Nanobody mutations against Aphidius gifuensis nucleoside-diphosphate kinase

This site on the nucleoside-diphosphate kinase of Aphidius gifuensis posed a mixed chemical problem. Its helices and loops carried aromatic and aliphatic side chains alongside charged ones, so a binder had to cover nonpolar surface while making up for any water it stripped from polar groups.

Target sequence: MAENGKMTVSENNNKEKTLIMVKPDGVQRGLVGKIIQRYEEKGFKLVAIKMVWPTEELVKKHYAYHSEQPFFPALVKYICSGPVVAMVWEGFNAVKTGRIMLGTHTDFAPGTIRGDFCAHQIEKNITHGSHDLEAAKMEIKLWFSDKEIMNWTSWAEKWIYQ

Starting nanobody (VHH): EVQLVESGGGLVQPGGSLRLSCAASGGTLSSFLVGWFRQAPGKEREFVAAIIVVFGITAYADSVKGRFTISADNSKNTAYLQMNSLKPEDTAVYYCAKDLEERDIDWGQGTLVTVSS

Predicted structure:
């Protein structure tokens, strides 16, 4: 078990990790604190956070899925246009729930981050959340070293997961 | 819920022009990366043009550079594809999409462009 389950992604649902990132437009709008608040209110544990001005190399790896698309250079330029805030959140079903909380570009439901902040302003797509568990594992390793991931125990854990 | 509806297709002679529109309903076209793709009969869907709306940065497929222009008007929730000097090879169903950096792209029904005599 330990040999195969030693990755930063949890071997049980309560330890599952996802990458949540505030994109340059979300940072410029001052939404970082509001987004953090949403994830803490849901009961997720913050295990890594940093503000970084991404390099082109980093962004190209993050969006490698689109590397053959003609719009890829423009996408890289956008994400590199200013600082982002990368975060790792841990908790039950964090990948799926984390994406539901963001809302998708086709489901801007009230109560989601995109629905609440994009519906009021000329802004949208202010965040990134890992698409699935495989993407979460790859993205976390890309944006964070192992030592930047904090293995701490929240005293609230027994109230959230009892 | 945001829905994208393409319009402006039709029959046009070679050398002619058409302007396609992609309108957002039920929300805003407040995407950072909006694009047009096309699919000719028997072929795979291919990229045509994209715009990063906030910065006005555009990208085009080589086959359409100099002839097609993508733009967006957030006040009208509309993206446009101006197609000039049309060729029979441009005959296809044209689709718009927003948030192209995402893995989940919802396509509309498209609008048919036919370039022939």
């Amino acid at each position: 078990m330990a040999e195969n389950g030693k990755m930063t992604v949890s071997e049980n649902n309560n330890k599952e990790k996802t990458l949540i990132m505030v994109k340059p437009d979300g940072v410029q709008r001052g939404l970082v604190g509001k987004i953090i608040q949403r994830y803490e209110e849901k009961g997720f544990k913050l295990v890594a956070i940093k503000m970084v001005w991404p390099t082109e190399e980093l962004v190209k790896k993050h969006y490698a899925y689109h590397s053959e698309q003609p719009f890829f250079p423009a996408l890289v330029k956008y994400i590199c246009s200013g600082p982002v805030v990368a975060m790792v959140w841990e908790g039950f079903n964090a990948v799926k729930t984390g994406r539901i909380m963001l809302g998708t570009h086709t489901d801007f439901a009230p109560g989601t981050i995109r629905g609440d902040f994009c519906a009021h302003q000329i802004e949208k797509n202010i965040t990134h959340g890992s698409h699935d568990l495989e993407a979460a594992k790859m993205e976390i390793k890309l944006w964070f070293s192992d030592k930047e991931i904090m293995n701490w125990t929240s005293w609230a854990e027994k109230w959230i997961y009892q | 819920e945001v829905q994208l509806v393409e319009s402006g297709g039709g029959l046009v002679q070679p050398g002619g022009s058409l302007r396609l529109s992609c309108a957002a309903s039920g929300g805003t076209l407040s995407s950072f990366l909006v694009g047009w793709f096309r699919q000719a009969p028997g072929k795979e869907r291919e990229f045509v043009a994209a715009i990063i709306v906030v910065f006005g940065i555009t990208a085009y497929a080589d086959s359409v550079k100099g002839r097609f222009t993508i733009s967006a008007d957030n006040s009208k929730n509309t993206a446009y594809l101006q197609m000039n000097s049309l060729k029979p090879e441009d005959t296809a169903v044209y689709y718009c999409a927003k948030d192209l950096e995402e893995r989940d792209i919802d396509w509309g029904q498209g609008t048919l462009v036919t370039v022939s005599s």

All structures were computed, and each outcome reflects a model's assessment of the interface, not a measurement. Each design was made from the best one so far, called the reference, and compared with it. Numbering is sequential along each chain, with no antibody scheme, and residues belong to the binder unless marked as the target's.

The first design combined F55→V in CDR2 with E101→D and I105→V in CDR3, and was predicted to be favorable for binding. The starting nanobody could not be placed reliably on the target, whereas this one took up a defined position. V55 lay against target Y78. D101 formed a salt bridge with target K23, made a backbone hydrogen bond to target H66 and rested on target L75, while V105 had no lasting contact. No single mutation could be credited, and all three went into the new reference.

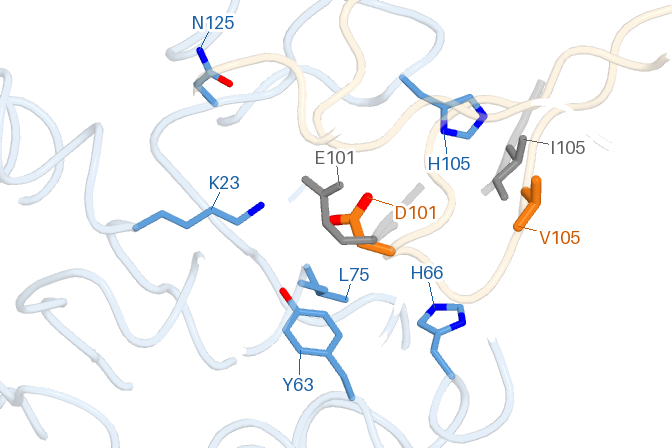
E101→D and I105→V near target K23, H66 and L75, with old side chains in gray, new ones in orange and target residues in blue. Here and below, any dashes link polar atoms that lie close in one sampled model; the discussion ignores those that don't recur across predictions.

On a quick look, E102→T in CDR3 seemed to hurt predicted binding. E102 had formed a salt bridge with target R99, and with the short, uncharged threonine the binder no longer had a reliable placement. This suggested that a carboxylate here helped anchor the loop, and E102 was kept.

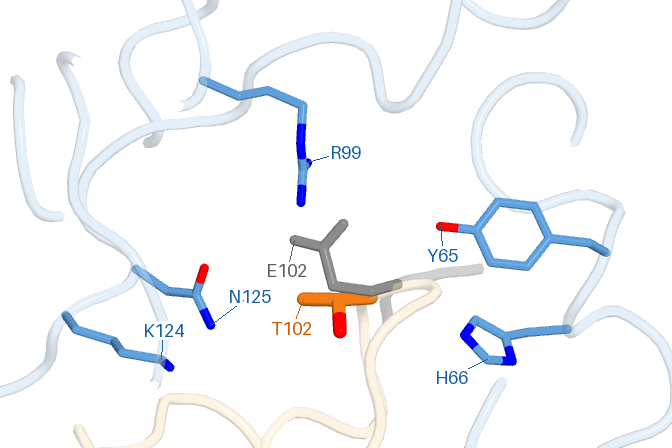
E102→T with target Y65, H66 and R99.

When it came to L33→M in CDR1, modelled binding got better. Both side chains lay against target F71, and elsewhere D99 lost a salt bridge with target K124, so the contacts offered no clear explanation. The flexible, unbranched methionine may simply have fitted the aromatic ring more comfortably. M33 was carried forward.

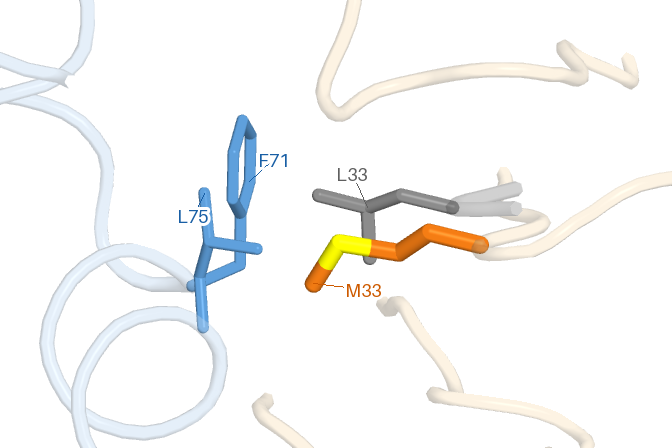
L33→M beside target F71 and L75.

The F32→L variant, also in CDR1, was predicted to bind about as well as the reference. F32 had touched target L75, Y78 and N125. Leucine kept the latter two while M33 took over the contact with target L75, which may have compensated for the missing ring. The reference was unchanged.

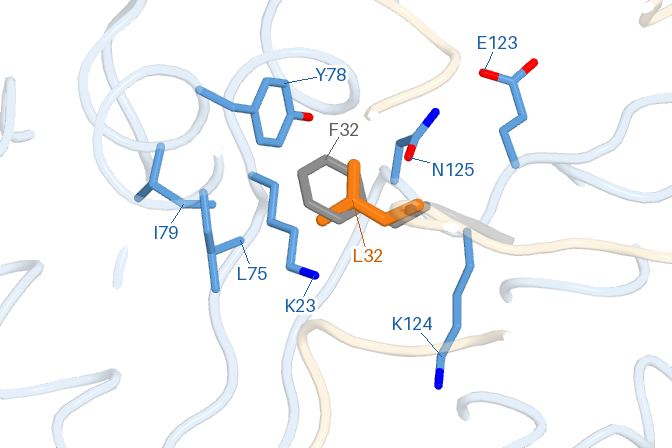
F32→L among target L75, Y78 and N125.

F32→H was binding-neutral in the prediction. The more polar histidine gave up target L75 and Y78 and only grazed target N125. L29 and V53 also came away from target I122, and S30 from target F108. That so much packing could go at no evident cost suggested it had contributed little overall. Histidine was not adopted.

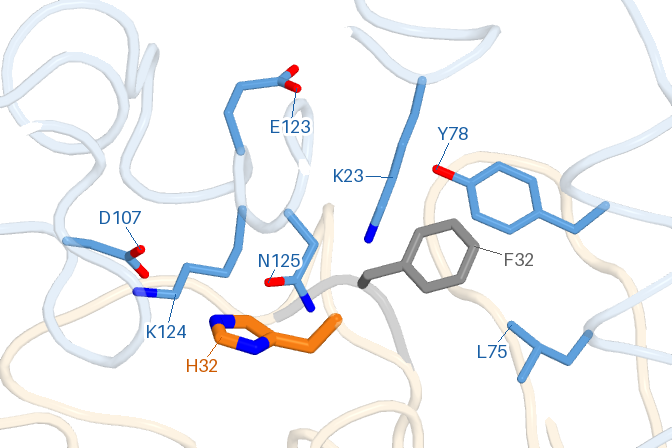
F32→H with target L75, Y78 and N125.

With S30→R and M33→V in CDR1, the binder was expected to hold the target more loosely. R30 kept the serine's contact with target F108 and added a hydrogen bond to the backbone of target C118, while V33 still met target F71. D99 regained its salt bridge with target K124, and the backbone hydrogen bond of D101 moved from target Y65 to H66. These contacts did not account for the decline, although a short, branched valine may have fitted less well than methionine. Both mutations were dropped.

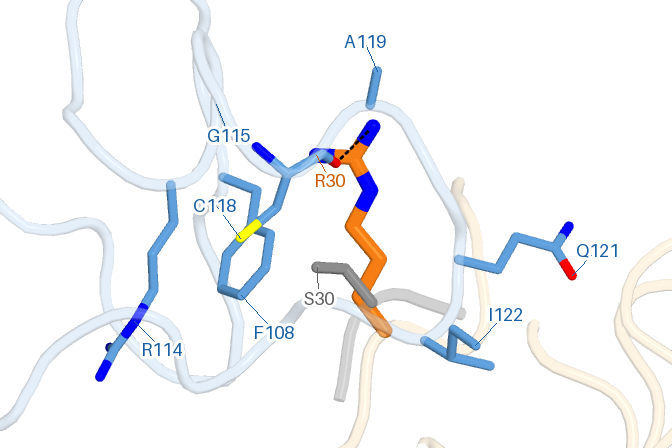
S30→R near target F108, C118 and I122.

F32→A was computed to be favorable for binding. Alanine retained only target N125 among the ring's partners, and L29, S30 and V53 lost the same packing as in the histidine design. In exchange, T28 reached target E123, M33 reached target L75 and E102 formed a salt bridge with target K23. Since leucine and histidine had both been neutral, a much smaller side chain may have been needed to let the neighboring loops settle. This design became the reference.

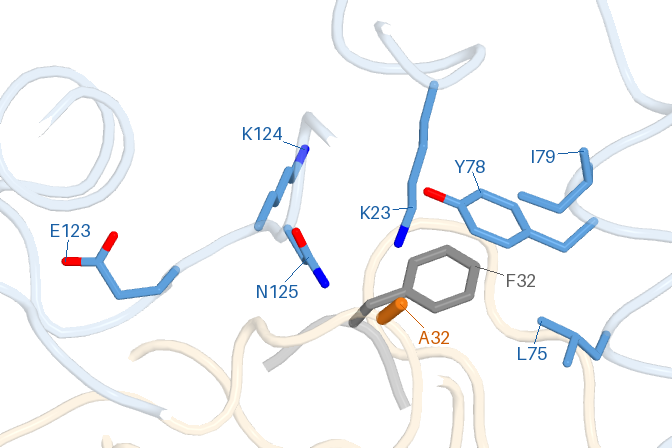
F32→A with target K23, L75, Y78 and N125.

At first pass, K98→R in CDR3 seemed to leave predicted binding unchanged. Neither lysine nor arginine engaged the target consistently at this stage, and the exchange preserved the positive charge, so the interface had little to respond to. K98 stayed.

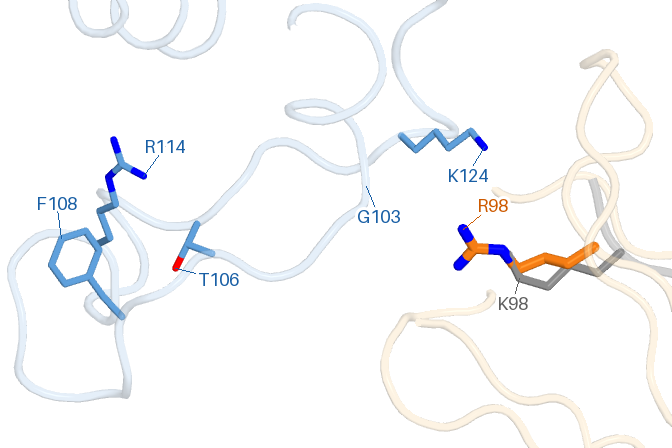
K98→R with target F108, R114 and K124.

As for G26→L in CDR1, modelled binding stayed where it was. Glycine had only brushed target F108, whereas leucine packed against it, and V2 gained a contact with target H105. However, T28 lost target E123. The added nonpolar contact apparently amounted to an even trade, and the mutation was not kept.

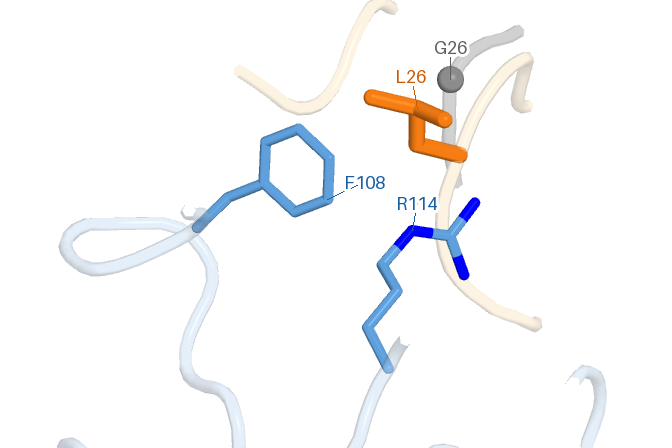
G26→L beside target F108 and R114.

The D104→Y variant in CDR3 was predicted to bind worse. Aspartate had sat just within reach of target R99 and H131. Tyrosine packed against that histidine but removed a negative charge near the arginine. E102 gained a backbone hydrogen bond to target H66, while K98 came close to the likewise positive target K124. A poorer balance of charge plausibly outweighed the new packing, and D104 remained.

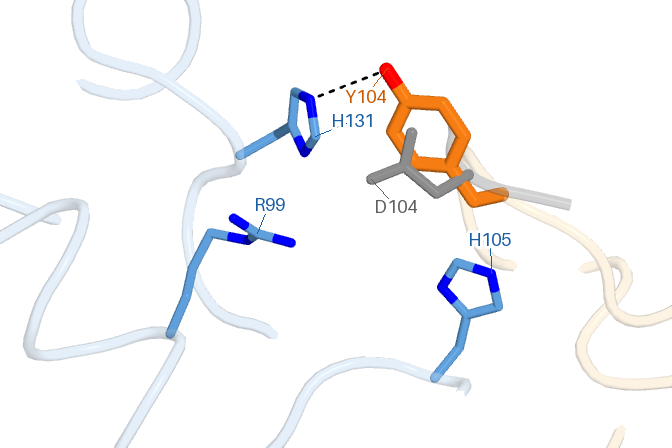
D104→Y near target R99, H105 and H131.

Pairing T28→Q in CDR1 with D104→W was a large loss for predicted binding. T28 had rested on target E123 and D104 had lain near target R99 and H131, but the variant could not be placed with enough confidence to read new contacts. A bulky aromatic at position 104 was a reasonable suspect after the tyrosine result, though glutamine could also have contributed. Neither was retained.

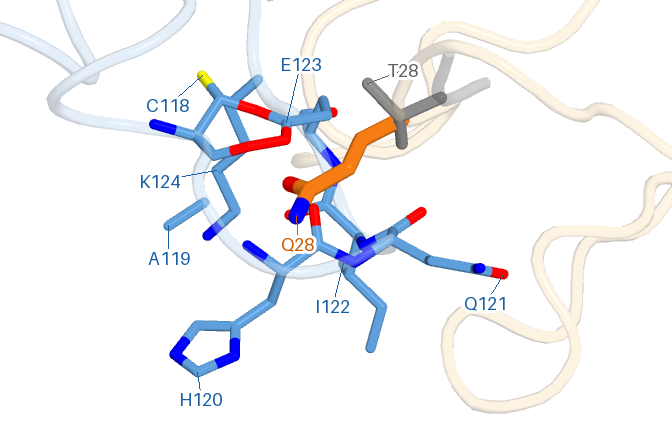
T28→Q with target Q121, I122 and E123, the variant overlaid on the earlier design's pose.

Once G27→M and M33→W were introduced into CDR1, the modelled binding became looser. G27 had made no regular contact, and methionine there only skimmed target F108. W33 kept target F71 and L75 and extended to target A74. The rigid indole may have been too large for a spot that suited methionine, but its effect was not separated from that of M27. The reference stood.

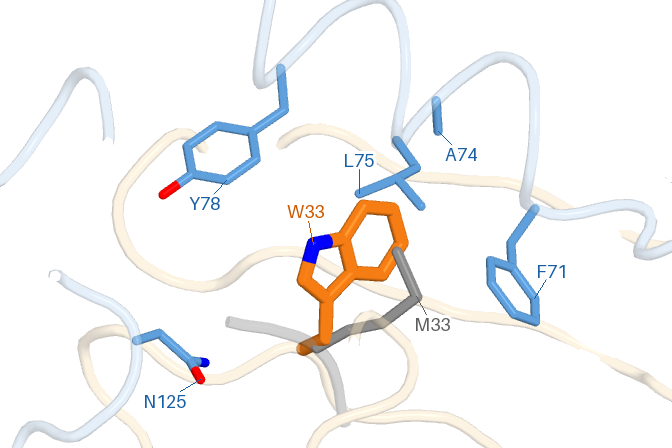
M33→W against target F71, A74 and L75.

The combination of S30→R with the CDR2 mutations A50→L and I57→F was strongly unfavorable for predicted binding. R30 lost the serine's faint contact with target E123. Position 50 went from grazing target F71 to pressing on target A74, which position 57 gave up while keeping target K77 and Y78. The whole binder shifted: M33 and A59 left target F71, V54 left target D25, M33 met target Y78, and F37 met target P70 and F71. Extra bulk in CDR2 may have pushed the binder out of register, and the design was discarded.

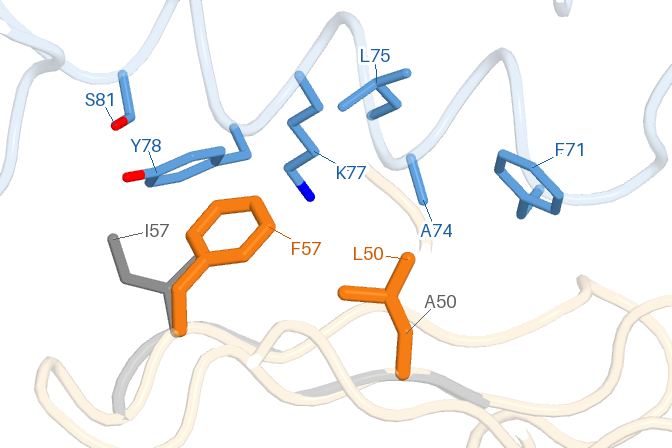
I57→F and A50→L with target F71, A74, K77 and Y78, the old binder overlaid on the new pose.

Taken alone, A50→Q seemed to hurt predicted binding badly. Alanine had made only glancing contact with target F71, yet glutamine left the binder without a dependable placement. Together with the design containing L50, this suggested that there was little room here for a larger side chain, whether polar or nonpolar. A50 was kept.

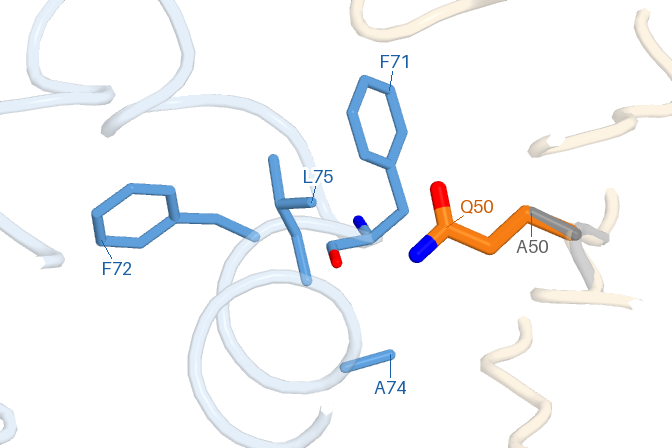
A50→Q near target F71, A74 and L75, the variant overlaid on the earlier design's pose.

In the case of V54→S in CDR2, computed binding got better. Valine had presented a nonpolar surface to target D25. Serine kept that contact and added a hydrogen bond, its hydroxyl probably being a better partner for an acidic residue. Elsewhere T28 lost target E123, but S30 gained a backbone hydrogen bond to target N125, K98 hydrogen-bonded to the same asparagine, and D104 to target H131. S54 entered the reference.

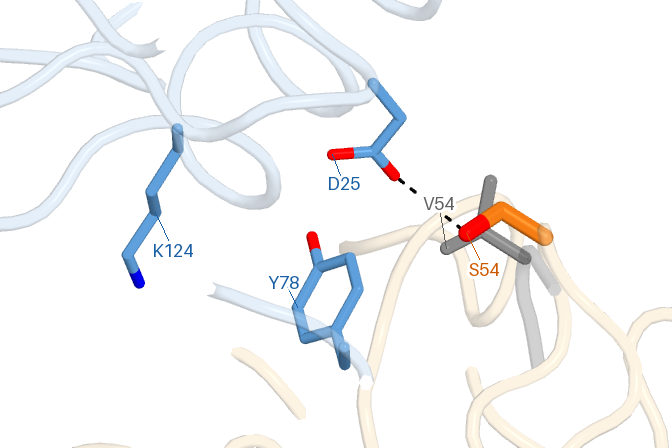
V54→S with target D25, Y78 and K124.

The D104→E variant was expected to bind worse. By now D104 had a salt bridge with target R99 as well as its hydrogen bond to target H131. Glutamate lost both and merely leaned on the histidine, and E102 lost a hydrogen bond to target H128. New contacts from S31 to target D25 and N125, and from I52 to target A74, did not make up the difference. With charge unchanged, the extra methylene probably misplaced the carboxylate. Aspartate stayed.

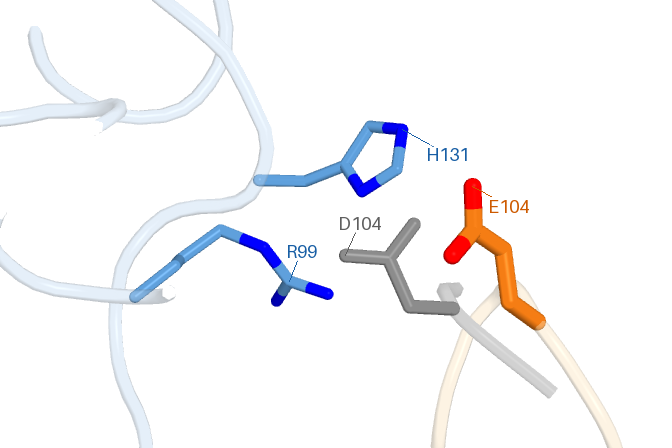
D104→E beside target R99 and H131.

S31→G in CDR1 together with E102→D was a gain for predicted binding. Glycine gave up the serine's hydrogen bond to target R29 and lay lightly against target D25, R29, N125 and I126. E102 had paired with target K23 and both hydrogen-bonded to and packed against target H128, whereas the shorter D102 formed a salt bridge with target R99. D101 also gained a backbone hydrogen bond to target H66. Either a better placed acid or the backbone freedom of glycine could have helped, and both were carried forward.

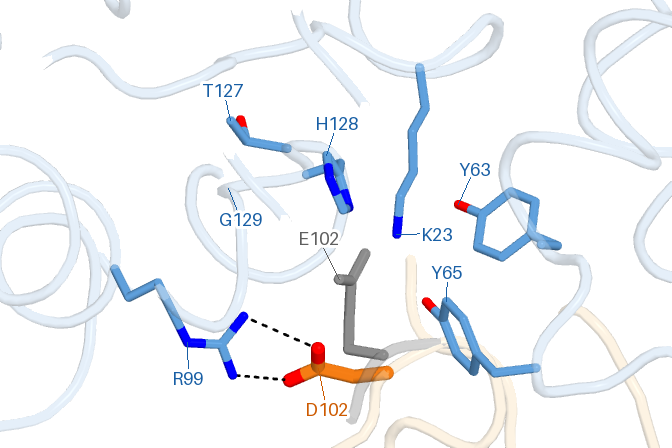
E102→D among target K23, R99 and H128.

On a brief reading, R103→Q in CDR3 seemed neutral for predicted binding. Glutamine lay against target Y65 and H131 just as arginine had, and D102 gained a backbone hydrogen bond to target H66. The position appeared to rely more on side-chain packing than on positive charge. R103 was left in place.

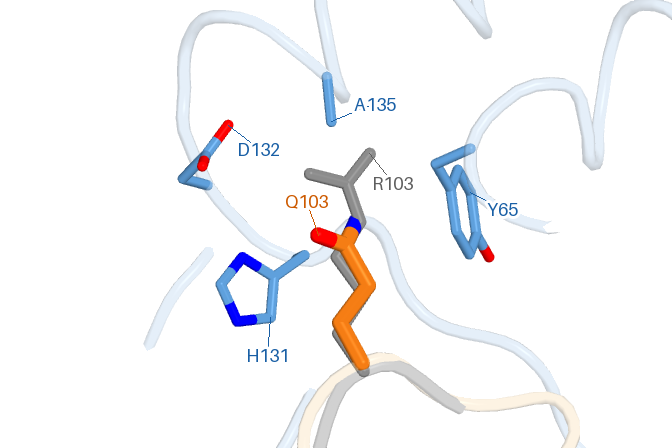
R103→Q with target Y65, H131 and D132.

The best design overall carried S31→G, F32→A, L33→M, V54→S, F55→V, E101→D, E102→D and I105→V. It was predicted to bind far better than the starting nanobody, and its interface was modelled with confidence.

Final sequence: EVQLVESGGGLVQPGGSLRLSCAASGGTLSGAMVGWFRQAPGKEREFVAAIIVSVGITAYADSVKGRFTISADNSKNTAYLQMNSLKPEDTAVYYCAKDLDDRDVDWGQGTLVTVSS

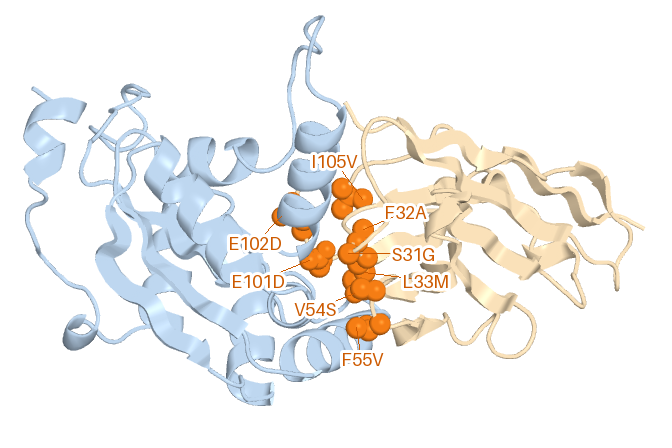
The whole final complex, with the target in pale blue, the binder in pale orange and side chains that differ from the start as orange spheres.

The predictions favored a binder that met the target's basic residues with short acids in CDR3: D101 against target K23, and D102 and D104 against target R99, with D104 also hydrogen-bonded to target H131. Backbone hydrogen bonds from L100 and D101 to target H66 supported this loop, and either arginine or glutamine at 103 could cover target Y65 and H131.

Along the target surface from P70 to Y78, they favored nonpolar contact from M33, F47, I52, V55, I57, A59 and L100, with alanine at positions 32 and 50. The polar part of the site suited small hydrogen-bonding residues, with S54 at target D25 and S30 at target R29, while T28, S30 and K98 engaged target N125.

The predictions argued against removing the acid at 102, replacing D104 with a longer or aromatic residue, and enlarging A50. Valine or tryptophan at 33 and arginine at 30 also appeared only in poorer designs, but always alongside other mutations, so the case against them was weaker.